Side-chain requirements of a helical minibinder against a TIGR00270 family protein

A surface that mixes aliphatic side chains, cysteines, charged groups and exposed backbone poses a problem of balance. A binder has to cover the nonpolar parts while compensating any polar groups that it takes out of water. The site considered here, spread over the strands, loops and helices of a TIGR00270 family protein from Nitrososphaerota, is such a surface, and the binder is a three-helix protein of 83 residues.

The target sequence is: MTSCEICGAPIKDYGERVIVEGNLLTVCRTCSKRGKPSNERQNNQKRVSAGPKKIVLPNKITLNDSTILINNFSEVIRKSRMKQGLTHEQLGNLIKERASLLRKIESGSLKPDEKLTKKLERYFRINLYTEVDSGE

The starting binder sequence is: SYSREQYIFILEEYIERAERAWREVGGDENDPHDRYFLRNIRRARRNAERMSRRELRRSIRRFRRILRFYRLIAARRAAAANQ

The predicted pose of the binder on its target:
Amino acid sequence: MTSCEICGAPIKDYGERVIVEGNLLTVCRTCSKRGKPSNERQNNQKRVSAGPKKIVLPNKITLNDSTILINNFSEVIRKSRMKQGLTHEQLGNLIKERASLLRKIESGSLKPDEKLTKKLERYFRINLYTEVDSGE
Amino acid sequence: SYSREQYIFILEEYIERAERAWREVGGDENDPHDRYFLRNIRRARRNAERMSRRELRRSIRRFRRILRFYRLIAARRAAAANQ
Repeated sequence: MTSCEICGAPIKDYGERVIVEGNLLTVCRTCSKRGKPSNERQNNQKRVSAGPKKIVLPNKITLNDSTILINNFSEVIRKSRMKQGLTHEQLGNLIKERASLLRKIESGSLKPDEKLTKKLERYFRINLYTEVDSGE
Repeated sequence: SYSREQYIFILEEYIERAERAWREVGGDENDPHDRYFLRNIRRARRNAERMSRRELRRSIRRFRRILRFYRLIAARRAAAANQ
């Protein structure tokens, strides 16, 4: 018995194959159907296939989602703030964020969300995201 | 390469992104099928502190693929709506 590579649900039969950026995934029927318009697609875009069923998503939408917050974000942010001689309160007033939140981020106890990270990148003109590969 | 603590940090980031992408395509915590997905997330979060670096890398790759799957669905739906 195999498990759906998306949701983890058990798969009784062969399941469905979906190609995601060159990787073949085996998914349950429910996850497979989530990607289809309920009524319109069955009639207009259906292709006759004699072989194993395969769902191919459009190539144009294969965006690289492999960027992630750098592991030393707190150090980079702290150094950037100190370079400009700003307190947490001064920085908070400038980017409209609470000083307590900024302290937690600089200590590493809290990870900034995407919105705050972009504010910091814009304000300091720094990069806080990096590419994460499957290896080292 | 990354330490275990760094891999745990990366794993949580991909879990958060995957959950957002899942909600964007209609994920519903009250749907019995979607509870499989949520159970997956809870299990990964709960077990992260006990995972080896190799296990963490595998989990990161899994959640990256899940994220990409939902992102592609969302993008295809947006493209269809633009028709």

All structures and outcomes described here are computed predictions, and none has been measured. Each trial edits the best binder so far, called the template, and is judged against it.

Trial 1 makes the edit I10F in the binder's first helix. The starting design cannot be placed reliably on the target, so the contacts of I10 are unknown. The calculation favors the edit, and the variant becomes the template. F10 rests against the target's I68, T130 and V132, which suggests that the broad ring spans a patch that isoleucine covers poorly.

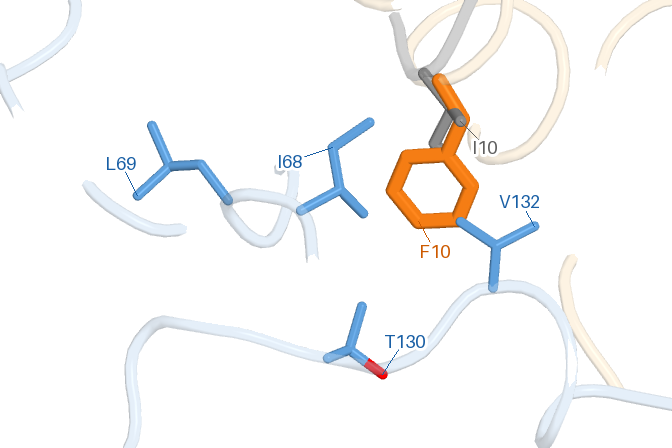
I10F with target residues I68, L69, T130 and V132, the old side chain in gray, the new one in orange and the target's residues in blue. Here and below, any dashes link polar atoms that lie close in one sampled model; some don't hold up in repeat predictions, and the text doesn't count them.

Trial 2 combines Q6H in the first helix with L72Q in the third. Q6 only grazes the target's N71, while L72 lies against the target's I61. The pair is predicted to weaken binding and is set aside. H6 makes fuller contact with N71 and Q72 hydrogen-bonds to the backbone of target I19, but contacts elsewhere are lost, including a salt bridge from binder R68 to target D65. The cost cannot be assigned to either edit alone.

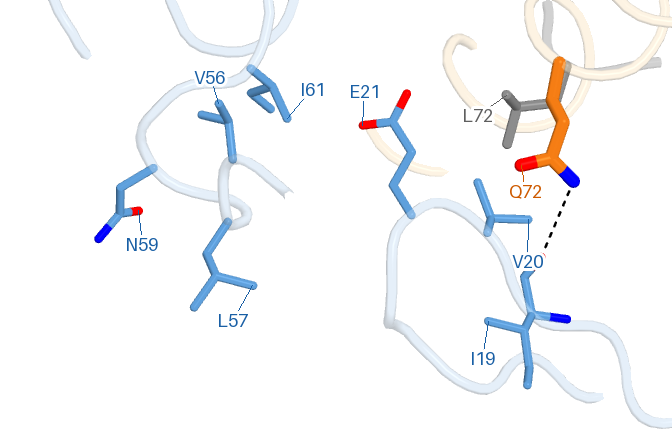
L72Q with target residues I19, V20, E21, V56, L57, N59 and I61.

Trial 3 pairs Y2S, in the N-terminal loop, with V25R in the first helix. Y2 hydrogen-bonds to the target's T130 and E131 backbone and lies against its T130, V132 and G135, whereas V25 just brushes target R34. This variant is disfavored by the calculation, and the template stands. No reliable bound arrangement emerges. Loss of the tyrosine's contacts is a plausible cause, although the arginine may contribute.

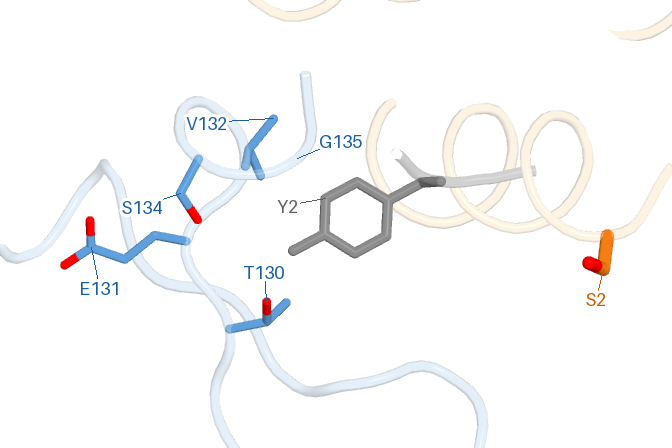
Y2S, with the variant laid onto the earlier design's pose, beside target residues T130, E131, V132, S134 and G135.

Trial 4 introduces E13Q in the first helix and F69Y in the third. E13 touches target I68 and forms a salt bridge with target K111, and F69 sits among the target's I6, V18, V20 and C31. Together the edits are predicted to strengthen binding greatly, and both are carried forward. Q13 contacts the target's I68, L69 and K111 and hydrogen-bonds to the L69 backbone. Binder Y69 stays against target I6 and V18 and bonds to the backbone of C31, while binder F9 gains contact with target L69 and I70. Each new side chain can donate a hydrogen bond where the old one could not, which may explain the gain, but this trial does not separate their shares.

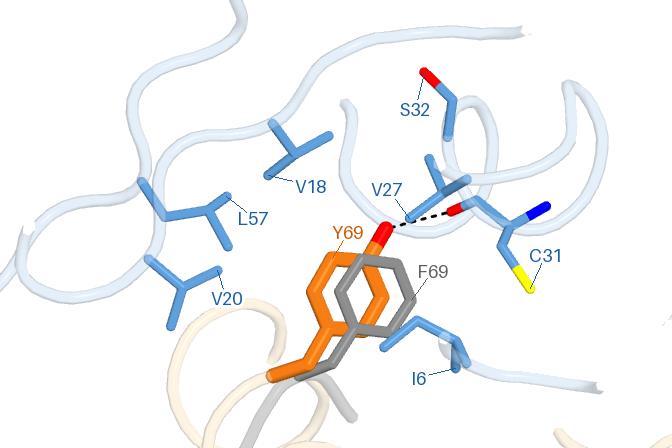
F69Y with target residues I6, V18, V20, V27, C31, S32 and L57.

Trial 5 tests L72E, at a third-helix leucine that now lies against the target's L57 and L63. The calculation disfavors the edit, so leucine stays. E72 keeps only the L57 contact, and binder R64 loses its salt bridge with target D65. A carboxylate is probably costly to desolvate beside these nonpolar side chains, a reading consistent with the earlier variant that carries polar glutamine here.

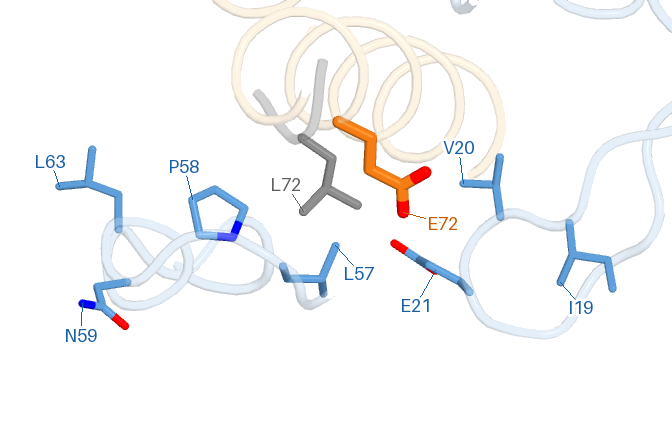
L72E with target residues I19, V20, E21, L57, P58, N59 and L63.

Trial 6 makes the edits Y14L and Y36L. In the first helix, Y14 hydrogen-bonds to the backbone of target D65 and touches the target's D65, I68 and V132. In the second, Y36 covers the target's C7, A9 and P10. Predicted binding is much weaker, and both tyrosines are retained. The variant has no dependable placement on the target. Leucine presumably cannot replace a flat ring or its hydroxyl at one or both positions.

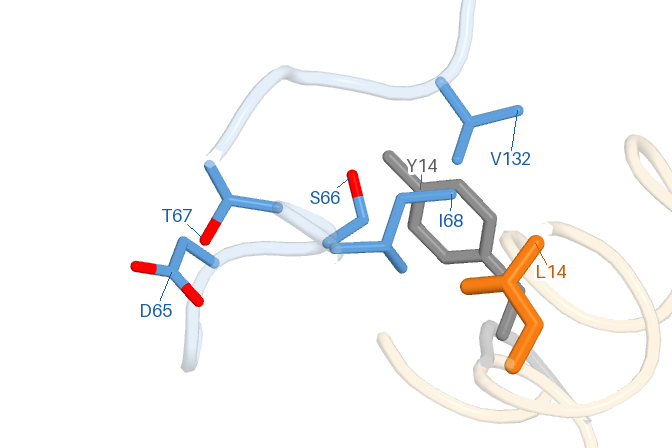
Y14L with target residues D65, S66, T67, I68 and V132.

Trial 7 applies F10V to the ring that contacts target I68 and T130. The edit is strongly disfavored by the calculation and is dropped. V10 reaches only I68, and binder Y2 loses its contacts with target T130 and V132, touching D133 instead. The phenylalanine thus appears both to fill space and to help seat the tyrosine.

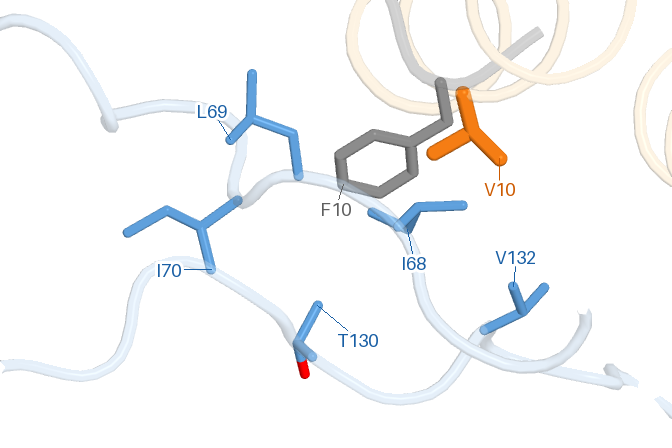
F10V with target residues I68, L69, I70, T130 and V132.

In trial 8 the edit is Q13M, at the glutamine that lies against target I68, L69 and K111 and bonds to the L69 backbone. It is predicted to weaken binding greatly, and Q13 remains. The complex is too uncertain for new contacts to be read. Methionine is similar in size but lacks the amide, which points to the backbone hydrogen bond as the likely missing feature.

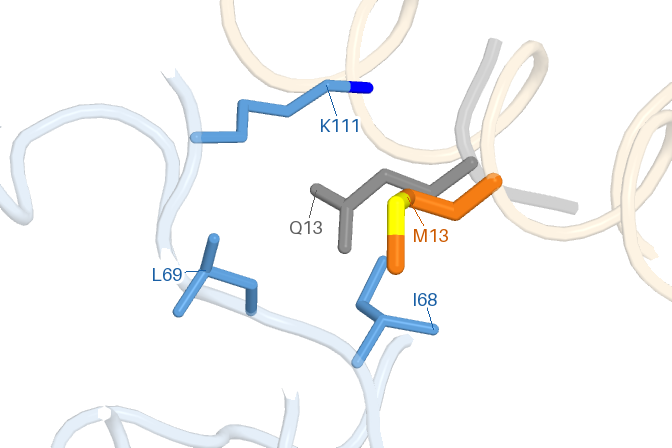
Q13M with target residues I68, L69 and K111.

Trial 9 examines Y2S alone. In this template Y2 bonds to the target's T130 and E131 backbone and rests on its T130, V132 and S134. The calculation disfavors the edit by a wide margin, leaving the template unchanged. S2 makes no persistent contact, and binder R64 parts from target V132. New contacts from binder R68 and L72 to target E21 and V20 evidently do not compensate. Serine keeps a hydroxyl, but it seems too short to deliver that group to the target strand and has no ring to lay against it.

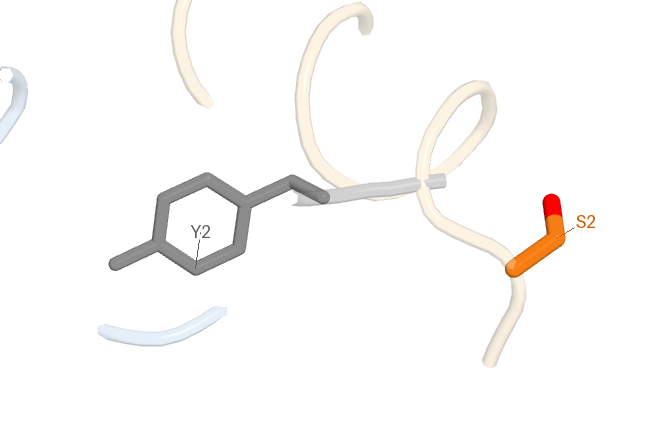
Y2S, with the old binder laid onto the new pose and no target residue near enough to be drawn.

Trial 10 tries Q13W, again replacing the amide that bonds to the backbone of target L69 beside I68 and K111. Modelled binding falls sharply, and the edit is not kept. No trustworthy bound structure is obtained. The indole has a donor group but is probably too bulky and rigid to position it as glutamine does. Taken with methionine, this suggests that nonpolar surface is no substitute for a well-placed amide.

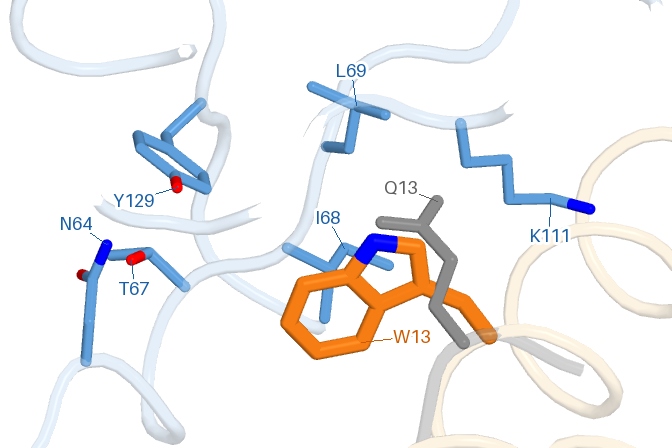
Q13W with target residues N64, T67, I68, L69, K111 and Y129.

Trial 11 joins Q6M to I60T. Q6 has only glancing contact with target N71, and I60, in the third helix, touches target V132. The combination is strongly disfavored by the calculation and is discarded. M6 settles against N71, but T60 has no lasting partner. Binder Y2 also loses its packing against target T130 and V132, as does binder Q13 against target K111. A smaller, more polar residue at 60 may loosen the cluster around V132, though neither edit is isolated.

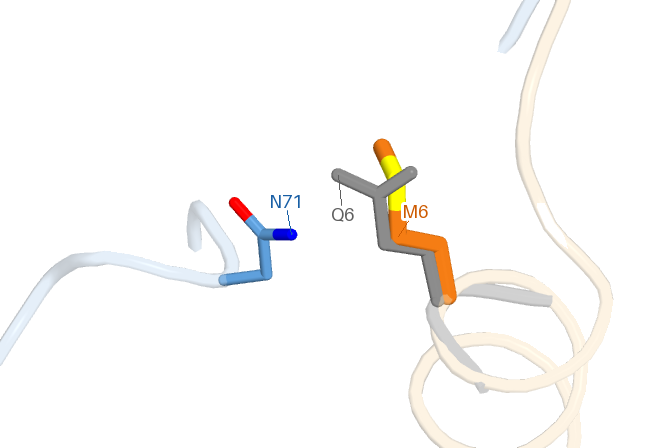
Q6M with target residue N71.

Trial 12 changes the same glutamine, at the fringe of target N71, through the single edit Q6S. This is predicted to weaken binding, so Q6 is kept. Serine likewise only skims N71, and binder R64 loses contact with target V132. The local contacts do not explain the result.

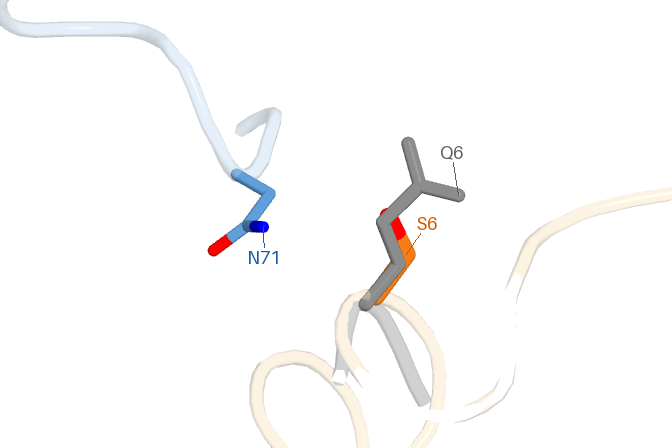
Q6S with target residue N71.

Trial 13 combines Y2I with Q6G, replacing the tyrosine bonded to target T130 and E131 and the glutamine near target N71. A large loss of binding is predicted, and neither edit is adopted. I2 finds no stable contact, G6 scarcely meets N71, and binder Y14 and R64 both leave target V132, although some contacts form elsewhere. Hydrophobicity alone seems insufficient at position 2, but glycine may also destabilize the first helix.

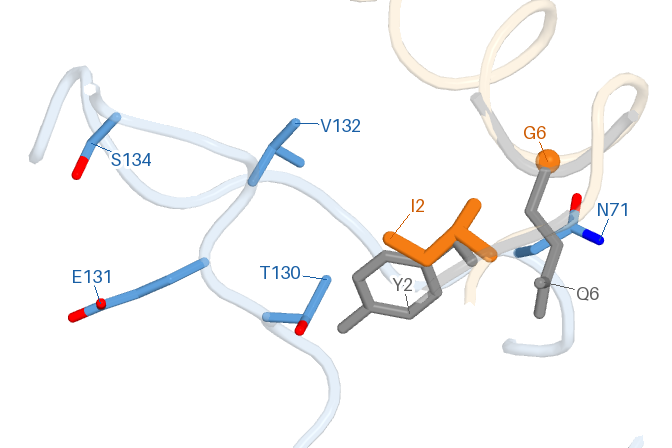
Y2I and Q6G with target residues N71, T130, E131, V132 and S134.

Trial 14 makes the edit Y14I, where the tyrosine spans target D65, I68 and V132 and bonds to the D65 backbone. The calculation disfavors it, and Y14 stays. I14 touches only I68, while binder R64 loses its salt bridge to D65 and its packing against D65 and V132. The tyrosine's length and hydroxyl probably help hold this target loop against the binder, which would also fit the earlier leucine variant.

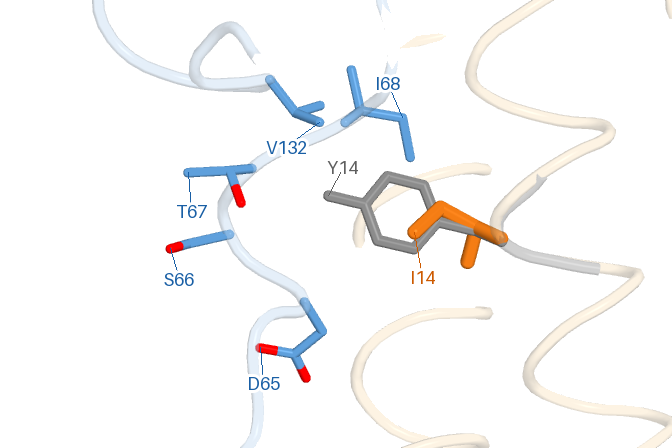
Y14I with target residues D65, S66, T67, I68 and V132.

Trial 15 introduces V25S at a first-helix valine that hardly reaches target R34. The edit is predicted to strengthen binding and enters the template. S25 itself has no consistent contact with the target. Elsewhere, binder D31 gains a salt bridge with R34, and binder N40 and R62 bond to the backbone of target I6 and C4, respectively. Binder R77 gives up a bond to the R34 backbone, and binder R64 leaves target V132. The benefit seems indirect, perhaps arising from a small shift in the adjoining loop and second helix.

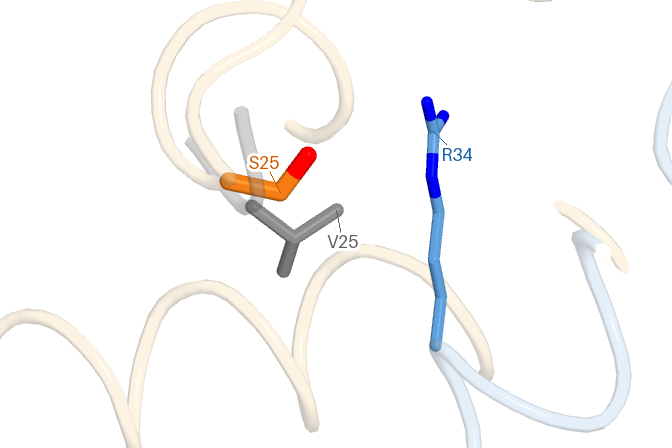
V25S with target residue R34.

Trial 16 applies F10I, restoring the starting residue where the ring meets target I68 and T130. The reversion is disfavored by the calculation, and F10 is retained. I10 contacts only I68, and binder Y2 loses its hold on target T130 and V132. The pattern repeats that of valine, supporting the inference that β-branched aliphatic residues lack the reach needed here.

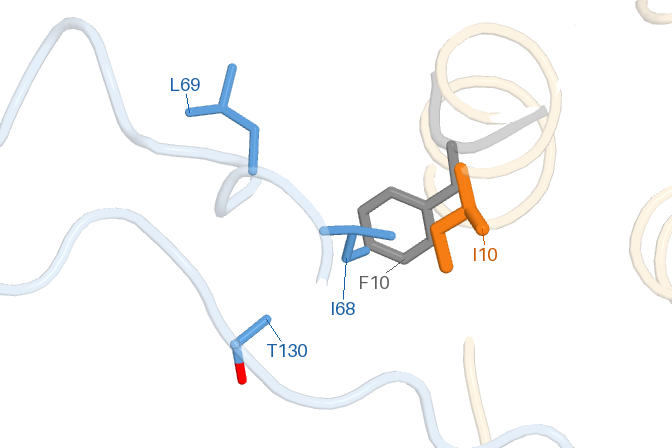
F10I with target residues I68, L69 and T130.

Trial 17 tests Y69F. Binder Y69 now lies against the target's I6, V20, C31 and G35 and bonds to the C31 backbone. Predicted binding weakens, so the tyrosine stays. F69 preserves the contacts with I6, C31 and G35 but loses V20 and the hydrogen bond, and binder N40 no longer bonds to the I6 backbone. Because only the hydroxyl is removed, this comparison suggests that it contributes in its own right, probably through the bond to C31.

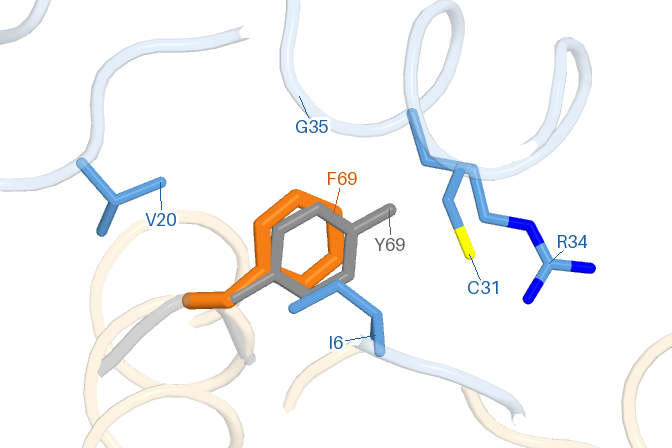
Y69F with target residues I6, V20, C31, R34 and G35.

Trial 18 makes the edit E16K in the first helix, where the glutamate forms a salt bridge with target K111. The calculation disfavors the change, and it is not carried forward. K16 places a positive charge close to K111, and binder Q13 loses contact with that lysine, among other shifts. Exchanging attraction for repulsion is the likely cause.

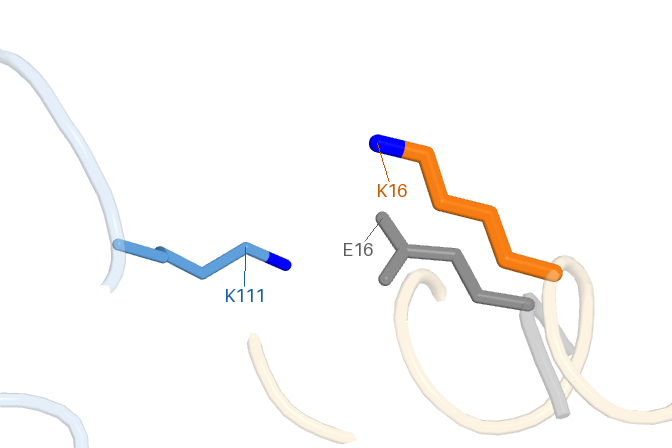
E16K with target residue K111.

Trial 19 introduces R64Q in the third helix. The arginine lies against target D65, pairs with its carboxylate and bonds to its backbone. The edit is predicted to weaken binding, and R64 remains. Q64 keeps the backbone bond but neither the salt bridge nor the packing, so the arginine's charge and length appear to matter beyond its ability to donate a hydrogen bond.

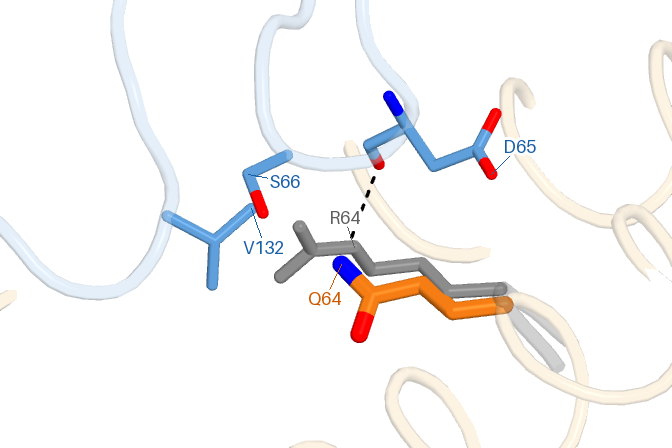
R64Q with target residues D65, S66 and V132.

The best design overall is the template from trial 15, which carries I10F, E13Q, V25S and F69Y. The calculation favors it strongly over the start and models its interface with confidence.

Its sequence is: SYSREQYIFFLEQYIERAERAWRESGGDENDPHDRYFLRNIRRARRNAERMSRRELRRSIRRFRRILRYYRLIAARRAAAANQ

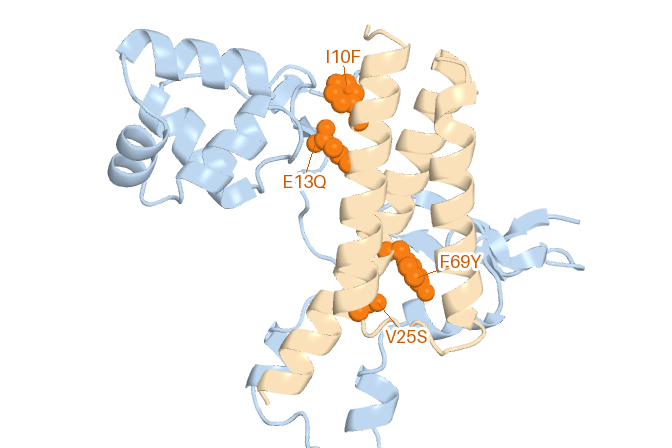
The whole final complex, with the target in pale blue, the binder in pale orange and the side chains that differ from the start as orange spheres.

The predictions favor a binder that covers the target's I68, T130 and V132 with aromatic side chains: phenylalanine at binder position 10 and tyrosines at 2 and 14. They also favor side chains that combine packing with a hydrogen bond to the target backbone, as binder Y2 does at target E131, Q13 at L69, Y14 at D65 and Y69 at C31. Around these, the preferred charges are complementary, with binder E16 facing target K111 and binder R64 facing target D65. Leucine suits binder position 72, while serine at 25 and glutamine at 6 are preferred for reasons that direct contacts do not reveal. Binder Y36 and I60 are changed only alongside other edits, so their individual importance remains open. On this computed evidence, the changes to avoid are small or aliphatic replacements for the aromatic anchors, nonpolar residues at 13, removal of the hydroxyl at 69, a positive charge at 16, a negative charge at 72 and loss of the charge at 64.